Designing a minibinder against an ArsR-type helix-turn-helix protein

A phenylalanine near the N-terminus marks the site on our target, an HTH ArsR-type domain-containing protein. Around its ring lies a mostly helical surface of aliphatic and charged side chains.

Target sequence: MDQVEIFKALSNKTRLQILNWLKDPDLNFPEQKQHANFDHGVCVGQIQVKAGLTQSTVSEYLSTLQRAGLVKSTRVGQWTYYQRNEEAFDALSKIIQTDI

Starting binder, 85 residues: DEESEEESEEELEELFDKAEEPFEEVLDKLKKGKLEEISSSTLSIIIKYLDKLIQLFEETDMDDLKSIARALKKLAKKLRKVLNR

Every structure and binding outcome here is a computer prediction, with nothing measured. The binder has three helices, and its Phe16, Phe23 and Leu53 gather around that ring, target Phe7. Each design makes replacements in the baseline, the best binder so far.

We begin with D61E, and computed binding holds steady. Binder Asp61, in the loop between helices 2 and 3, only grazes target Asn20. The longer glutamate rests against it, but the closer contact brings no clear benefit, and the baseline stays.

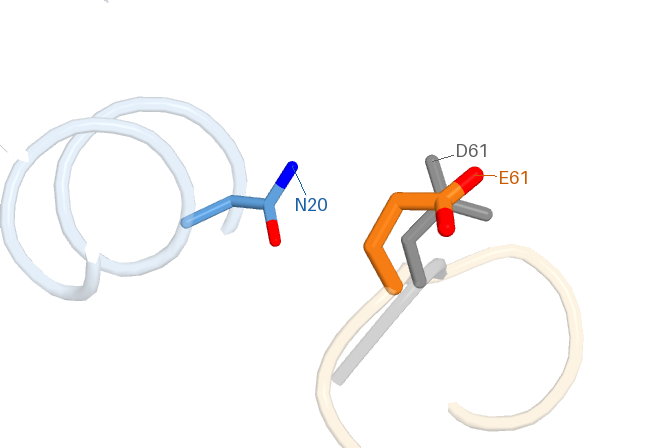
D61E beside target Asn20, with the old side chain gray, the new one orange and target residues blue. Here and below, any dashes link polar atoms that lie close in one sampled model; the text goes by what most predictions agree on, which may be fewer bonds.

With F16L+E24F, both in helix 1, computed binding is about the same. Binder Phe16 lies against target Val4, Phe7 and Lys8, while leucine keeps only Lys8. Position 24 meets target Val4 as either residue. The ring at 16 looks dispensable, at least in this pairing, but neither replacement is kept.

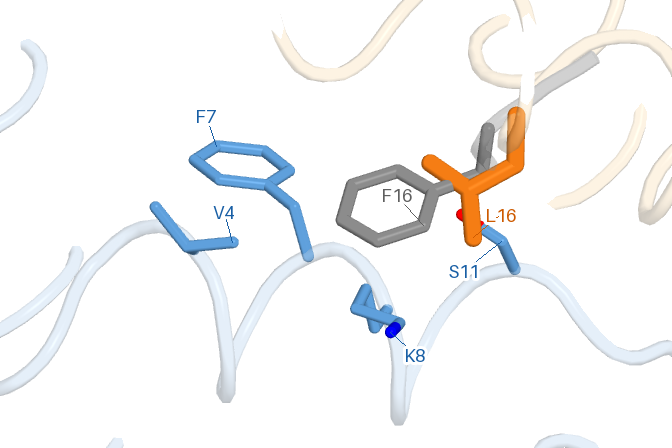
F16L with target Val4, Phe7, Lys8 and Ser11.

Next is L30A, and computed binding goes up. Both leucine and alanine at this helix 1 position touch target Ile100, so the contacts do not explain the gain. Perhaps a methyl group fits more easily against the end of the target chain. This design becomes the baseline.

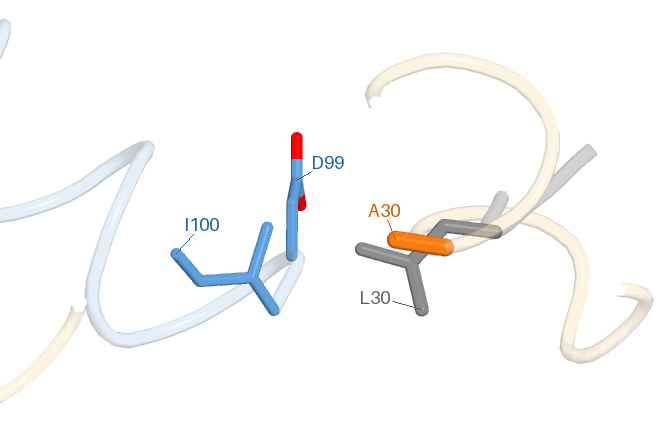
L30A with target Asp99 and Ile100.

E20Y+L53F sends computed binding down. Binder position 20 stays on target Val4, while in helix 2, Phe53 keeps leucine's contact with target Phe7 and adds Ser11. Binder Tyr49 loses its hydrogen bond to that serine, which suggests crowding by the new ring, though the two replacements cannot be separated.

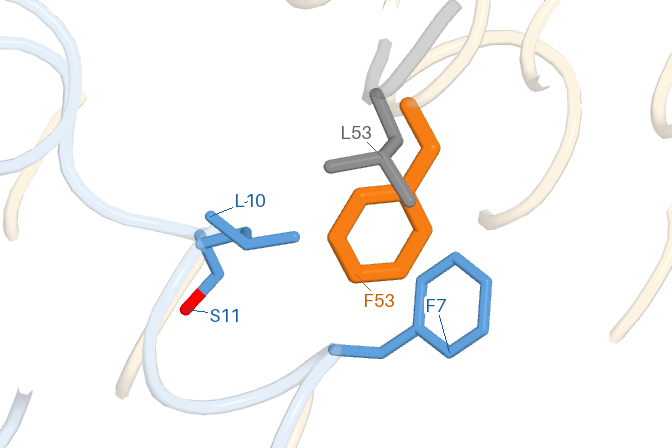
L53F with target Phe7, Leu10 and Ser11.

K31R+L75F leaves computed binding essentially unchanged. In helix 1, arginine lies against target Asp99 as lysine does and adds a hydrogen bond to target Gln3. In helix 3, position 75 meets target Ile100 with either side chain. An extra hydrogen bond need not pay, since polar groups give up water to form it.

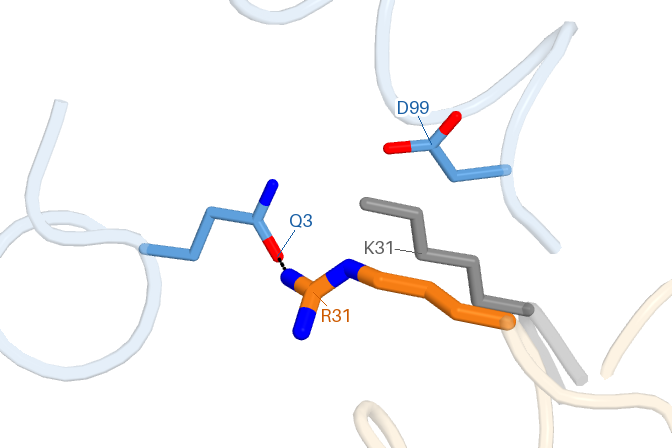
K31R with target Gln3 and Asp99.

For E5Y+F57Y, computed binding stays level. Binder Glu5 forms a salt bridge with target Lys13, whereas tyrosine there finds no lasting partner. In helix 2, Tyr57 keeps phenylalanine's contacts with target Leu10 and Leu16, loses Phe7, and hydrogen bonds to the Leu10 backbone. The gains and losses may cancel, or each may matter little.

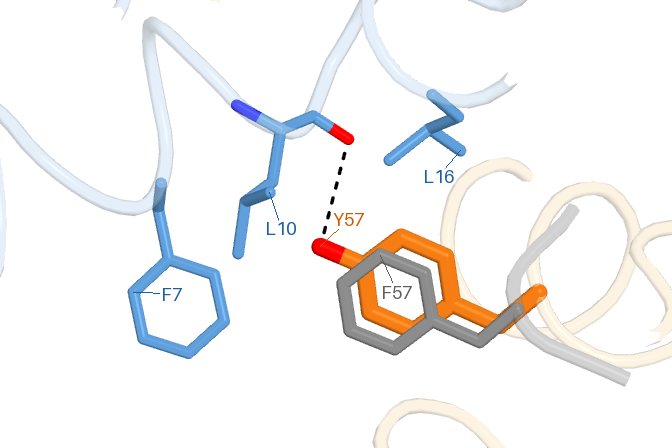
F57Y with target Phe7, Leu10 and Leu16.

T60I+M62Y changes the binder's loop, and computed binding goes down. Threonine at 60 only brushes target Leu16, while isoleucine settles against both Leu16 and Lys13. Binder Met62 reaches target Leu19, Asn20 and Lys23, but tyrosine misses Leu19. A flexible chain may suit that spot better than a rigid ring, although either replacement could be responsible.

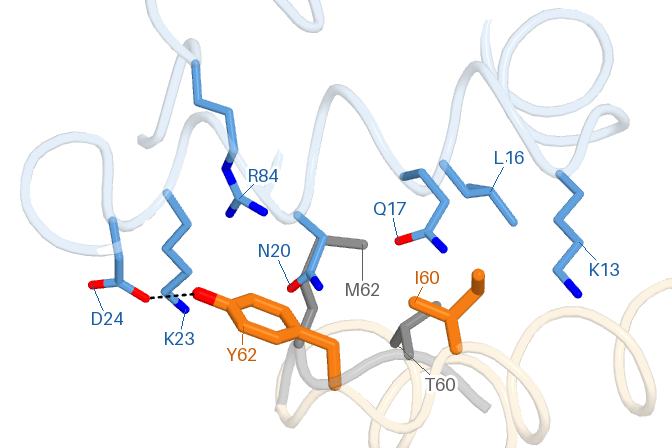
T60I+M62Y with target Lys13, Leu16, Asn20, Lys23 and nearby residues.

With F57V alone, computed binding falls. The binder's phenylalanine spans target Phe7, Leu10 and Leu16, whereas valine scarcely reaches Leu16. Since tyrosine is tolerated here in an earlier pair, we infer that this hydrophobic patch calls for the reach of a large side chain.

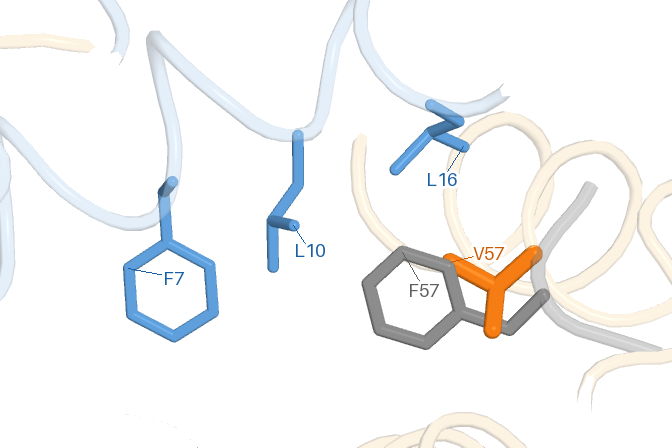
F57V with target Phe7, Leu10 and Leu16.

K66A takes computed binding sharply down. Neither lysine nor alanine at this helix 3 position holds a contact with the target, so direct contacts offer no explanation. Elsewhere, binder Lys31, Phe57 and Met62 lose their respective contacts with target Asp99, Phe7 and Lys23. The effect may be indirect, through the binder's shape or seating.

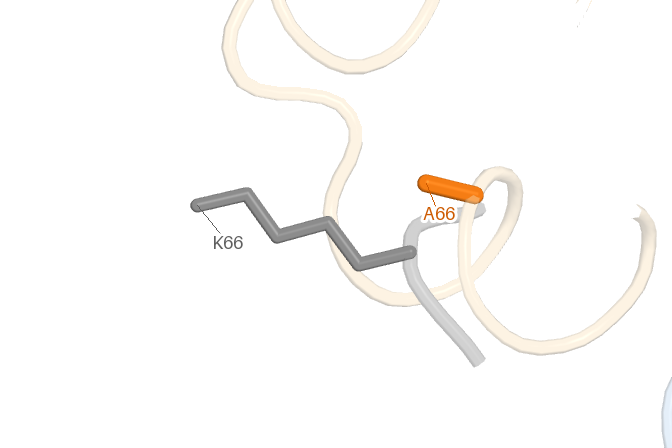
K66A, with no target residue near enough to draw.

The next design is L27S, and computed binding drops steeply. Binder Leu27, in helix 1, only skims target Gln3 and Ile100, and serine retains just the light touch on Gln3. Binder Ala30 also leaves target Ile100. Leucine plausibly supports the packing of the binder's own helices, a job for which a small polar residue is poorly suited.

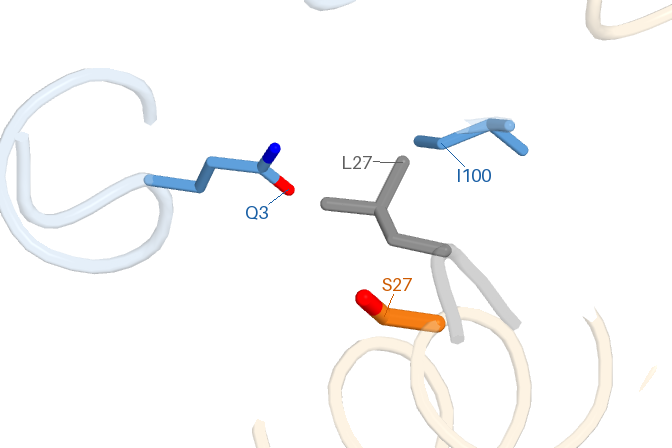
L27S with target Gln3 and Ile100.

After K78R, computed binding hardly moves. Lysine and arginine are both long and positive, and at this helix 3 position each makes only glancing contact with target Ile100. The baseline still carries L30A alone.

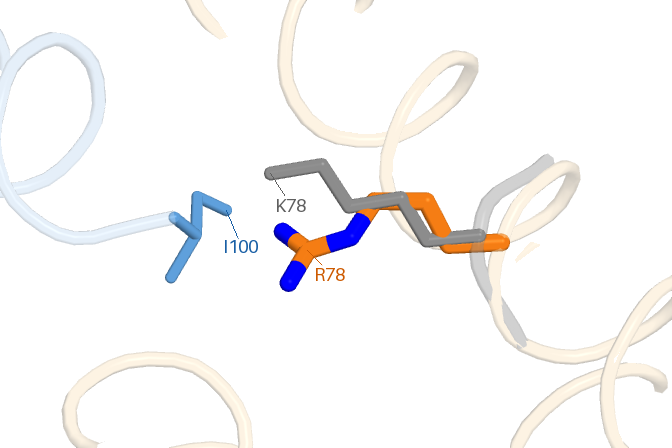
K78R with target Ile100.

F16Y+M62H lowers computed binding. Binder Tyr16 keeps the ring's contacts with target Phe7 and Lys8 and adds a hydrogen bond to the Val4 backbone. Histidine at 62 retains target Asn20 and Lys23 but, like tyrosine before it, loses Leu19. The repetition suggests that methionine's reach matters, though position 62 has not been changed alone.

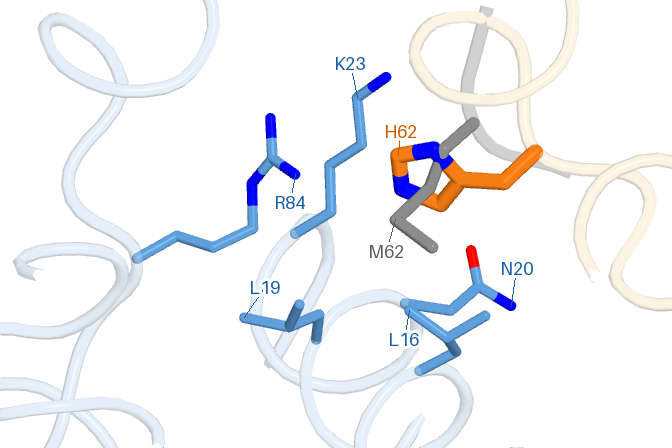
M62H with target Leu16, Leu19, Asn20, Lys23 and Arg84.

With E9P+L65M, computed binding is much as before. Binder Glu9, in helix 1, touches target Lys13 and hydrogen bonds to Thr14, while proline merely grazes target Ser11 and Asn12. In helix 3, Met65 keeps leucine's contact with target Phe89 and adds Leu10. Either the glutamate contributes little or the new packing offsets its loss.

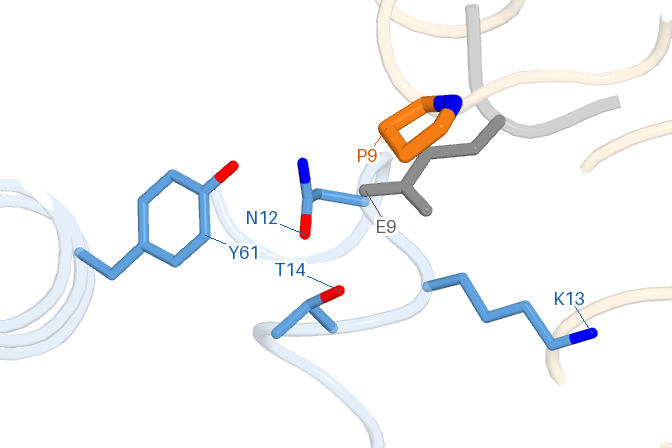
E9P with target Asn12, Lys13, Thr14 and Tyr61.

Now comes F16V+E20P, and computed binding goes up. Binder Val16 gives up target Phe7 but keeps Lys8, and Pro20 adds target Lys8 to glutamate's contact with Val4. Elsewhere, binder Glu21 meets target Val4, binder Leu27 meets target Ile96, and binder Tyr49 hydrogen bonds to the backbone of target Phe7. Hydrogen bonds from binder Glu9 and Glu13 are lost. Proline often bends a helix, and with a smaller neighbor one turn away it may let helix 1 settle differently. The credit belongs to the pair, which joins L30A in the baseline.

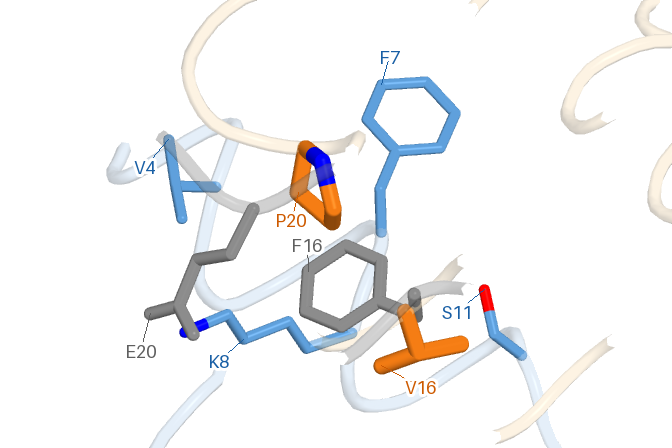
F16V+E20P with target Val4, Phe7, Lys8 and Ser11.

A30Y+D64W brings computed binding far down. Where binder Ala30 now just brushes target Asp99 and Ile100, tyrosine presses on both and hydrogen bonds to the Ile100 backbone. In helix 3, Asp64 forms a salt bridge with target Arg84, despite the like charge of target Glu86 nearby. Tryptophan trades this for target Leu10, Leu16, Leu19 and Phe89 and a hydrogen bond to Asn20. Meanwhile, the recently gained contacts of binder Pro20, Glu21 and Leu27 disappear, so the added bulk may improve local packing at the expense of the overall fit.

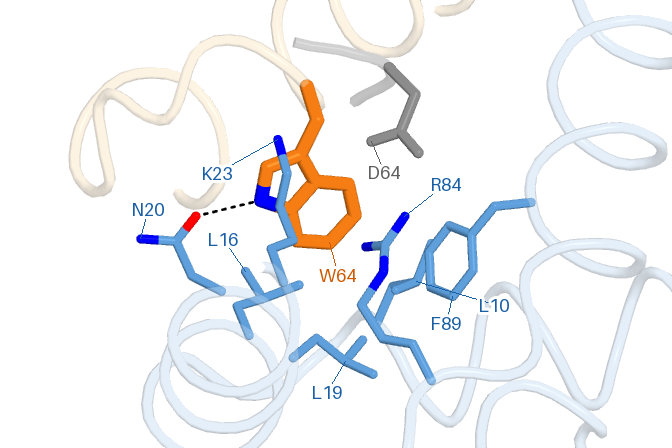
D64W with target Leu10, Leu16, Leu19, Asn20, Lys23, Arg84 and Phe89.

For F23L+L53F, computed binding goes down by a wide margin. Both binder positions still touch target Phe7, and Phe53 again adds target Ser11, but the same contacts of binder Pro20, Glu21 and Leu27 are lost. The swap preserves composition, so the placement of bulk seems to matter. Both designs containing L53F fare worse, though neither isolates it.

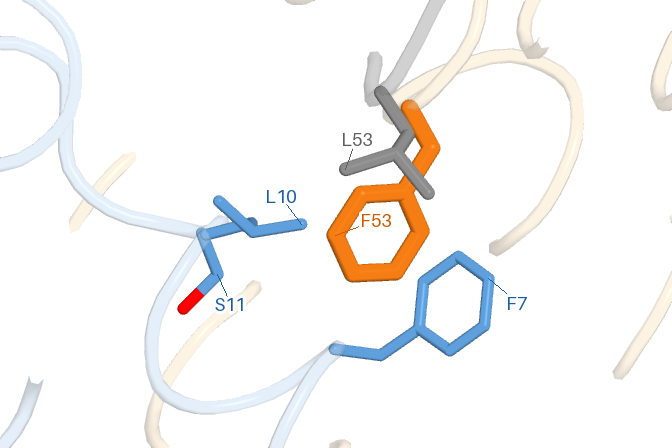
L53F with target Phe7, Leu10 and Ser11.

With K31M, computed binding declines. In this baseline, binder Lys31 forms a salt bridge with target Asp99. Uncharged methionine lies against target Gln3 and Ile96 instead, and the whole binder shifts, taking its Val16 and Pro20 off target Lys8. Together with the earlier tolerance of arginine, this suggests that a positive charge here helps position the binder.

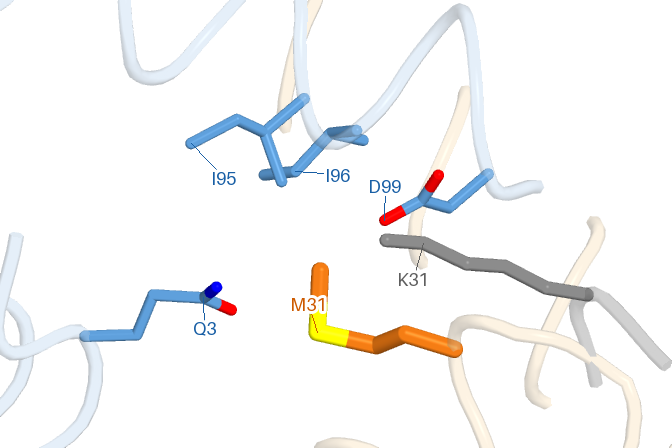
K31M with target Gln3, Ile95, Ile96 and Asp99, the old binder overlaid on the new pose.

A71G makes little difference to computed binding. The binder's alanine, in helix 3, rests on target Gln97 and Ile100, whereas glycine only skims Ile96. Neighboring binder Leu72 gains contact with target Ile96, which may compensate. The replacement is not kept.

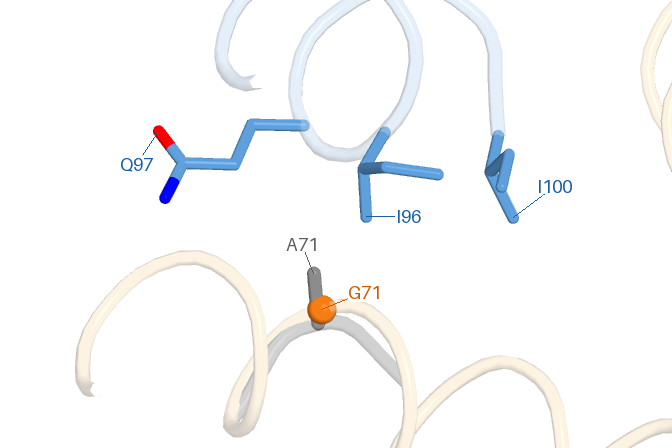
A71G with target Ile96, Gln97 and Ile100.

The best design overall is therefore F16V+E20P+L30A, with higher computed binding than the start and a confidently predicted interface.

Final sequence: DEESEEESEEELEELVDKAPEPFEEVLDKAKKGKLEEISSSTLSIIIKYLDKLIQLFEETDMDDLKSIARALKKLAKKLRKVLNR

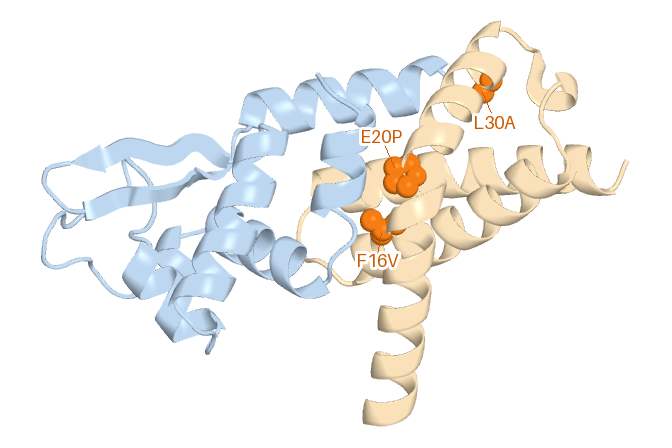
The final complex, with the target pale blue, the binder pale orange and the side chains of F16V+E20P+L30A as orange spheres.

The predictions favor a binder with a broad hydrophobic face. Its Phe23 and Leu53 sit on target Phe7, with binder Tyr49 hydrogen bonding alongside. A large aromatic at 57 covers target Leu10 and Leu16, and methionine appears to suit 62, where it reaches target Leu19. Binder Leu65, Ile68 and Leu75 continue along the target from Phe89 to Ile100. Along helix 1, the predictions prefer valine at 16 paired with proline at 20, a small residue at 30, and a positive charge at 31 facing target Asp99. Binder Asp64 supplies a further salt bridge, to target Arg84.

The predictions argue against shrinking binder position 57, removing the charge at 31, swapping the residues at 23 and 53, or placing large aromatics at 30 and 64 together. Rings at 62 also look unfavorable, though they appear only in paired replacements. Finally, binder Leu27 and Lys66 are best retained, since trimming either costs a great deal of computed binding even when it has little or no contact with the target.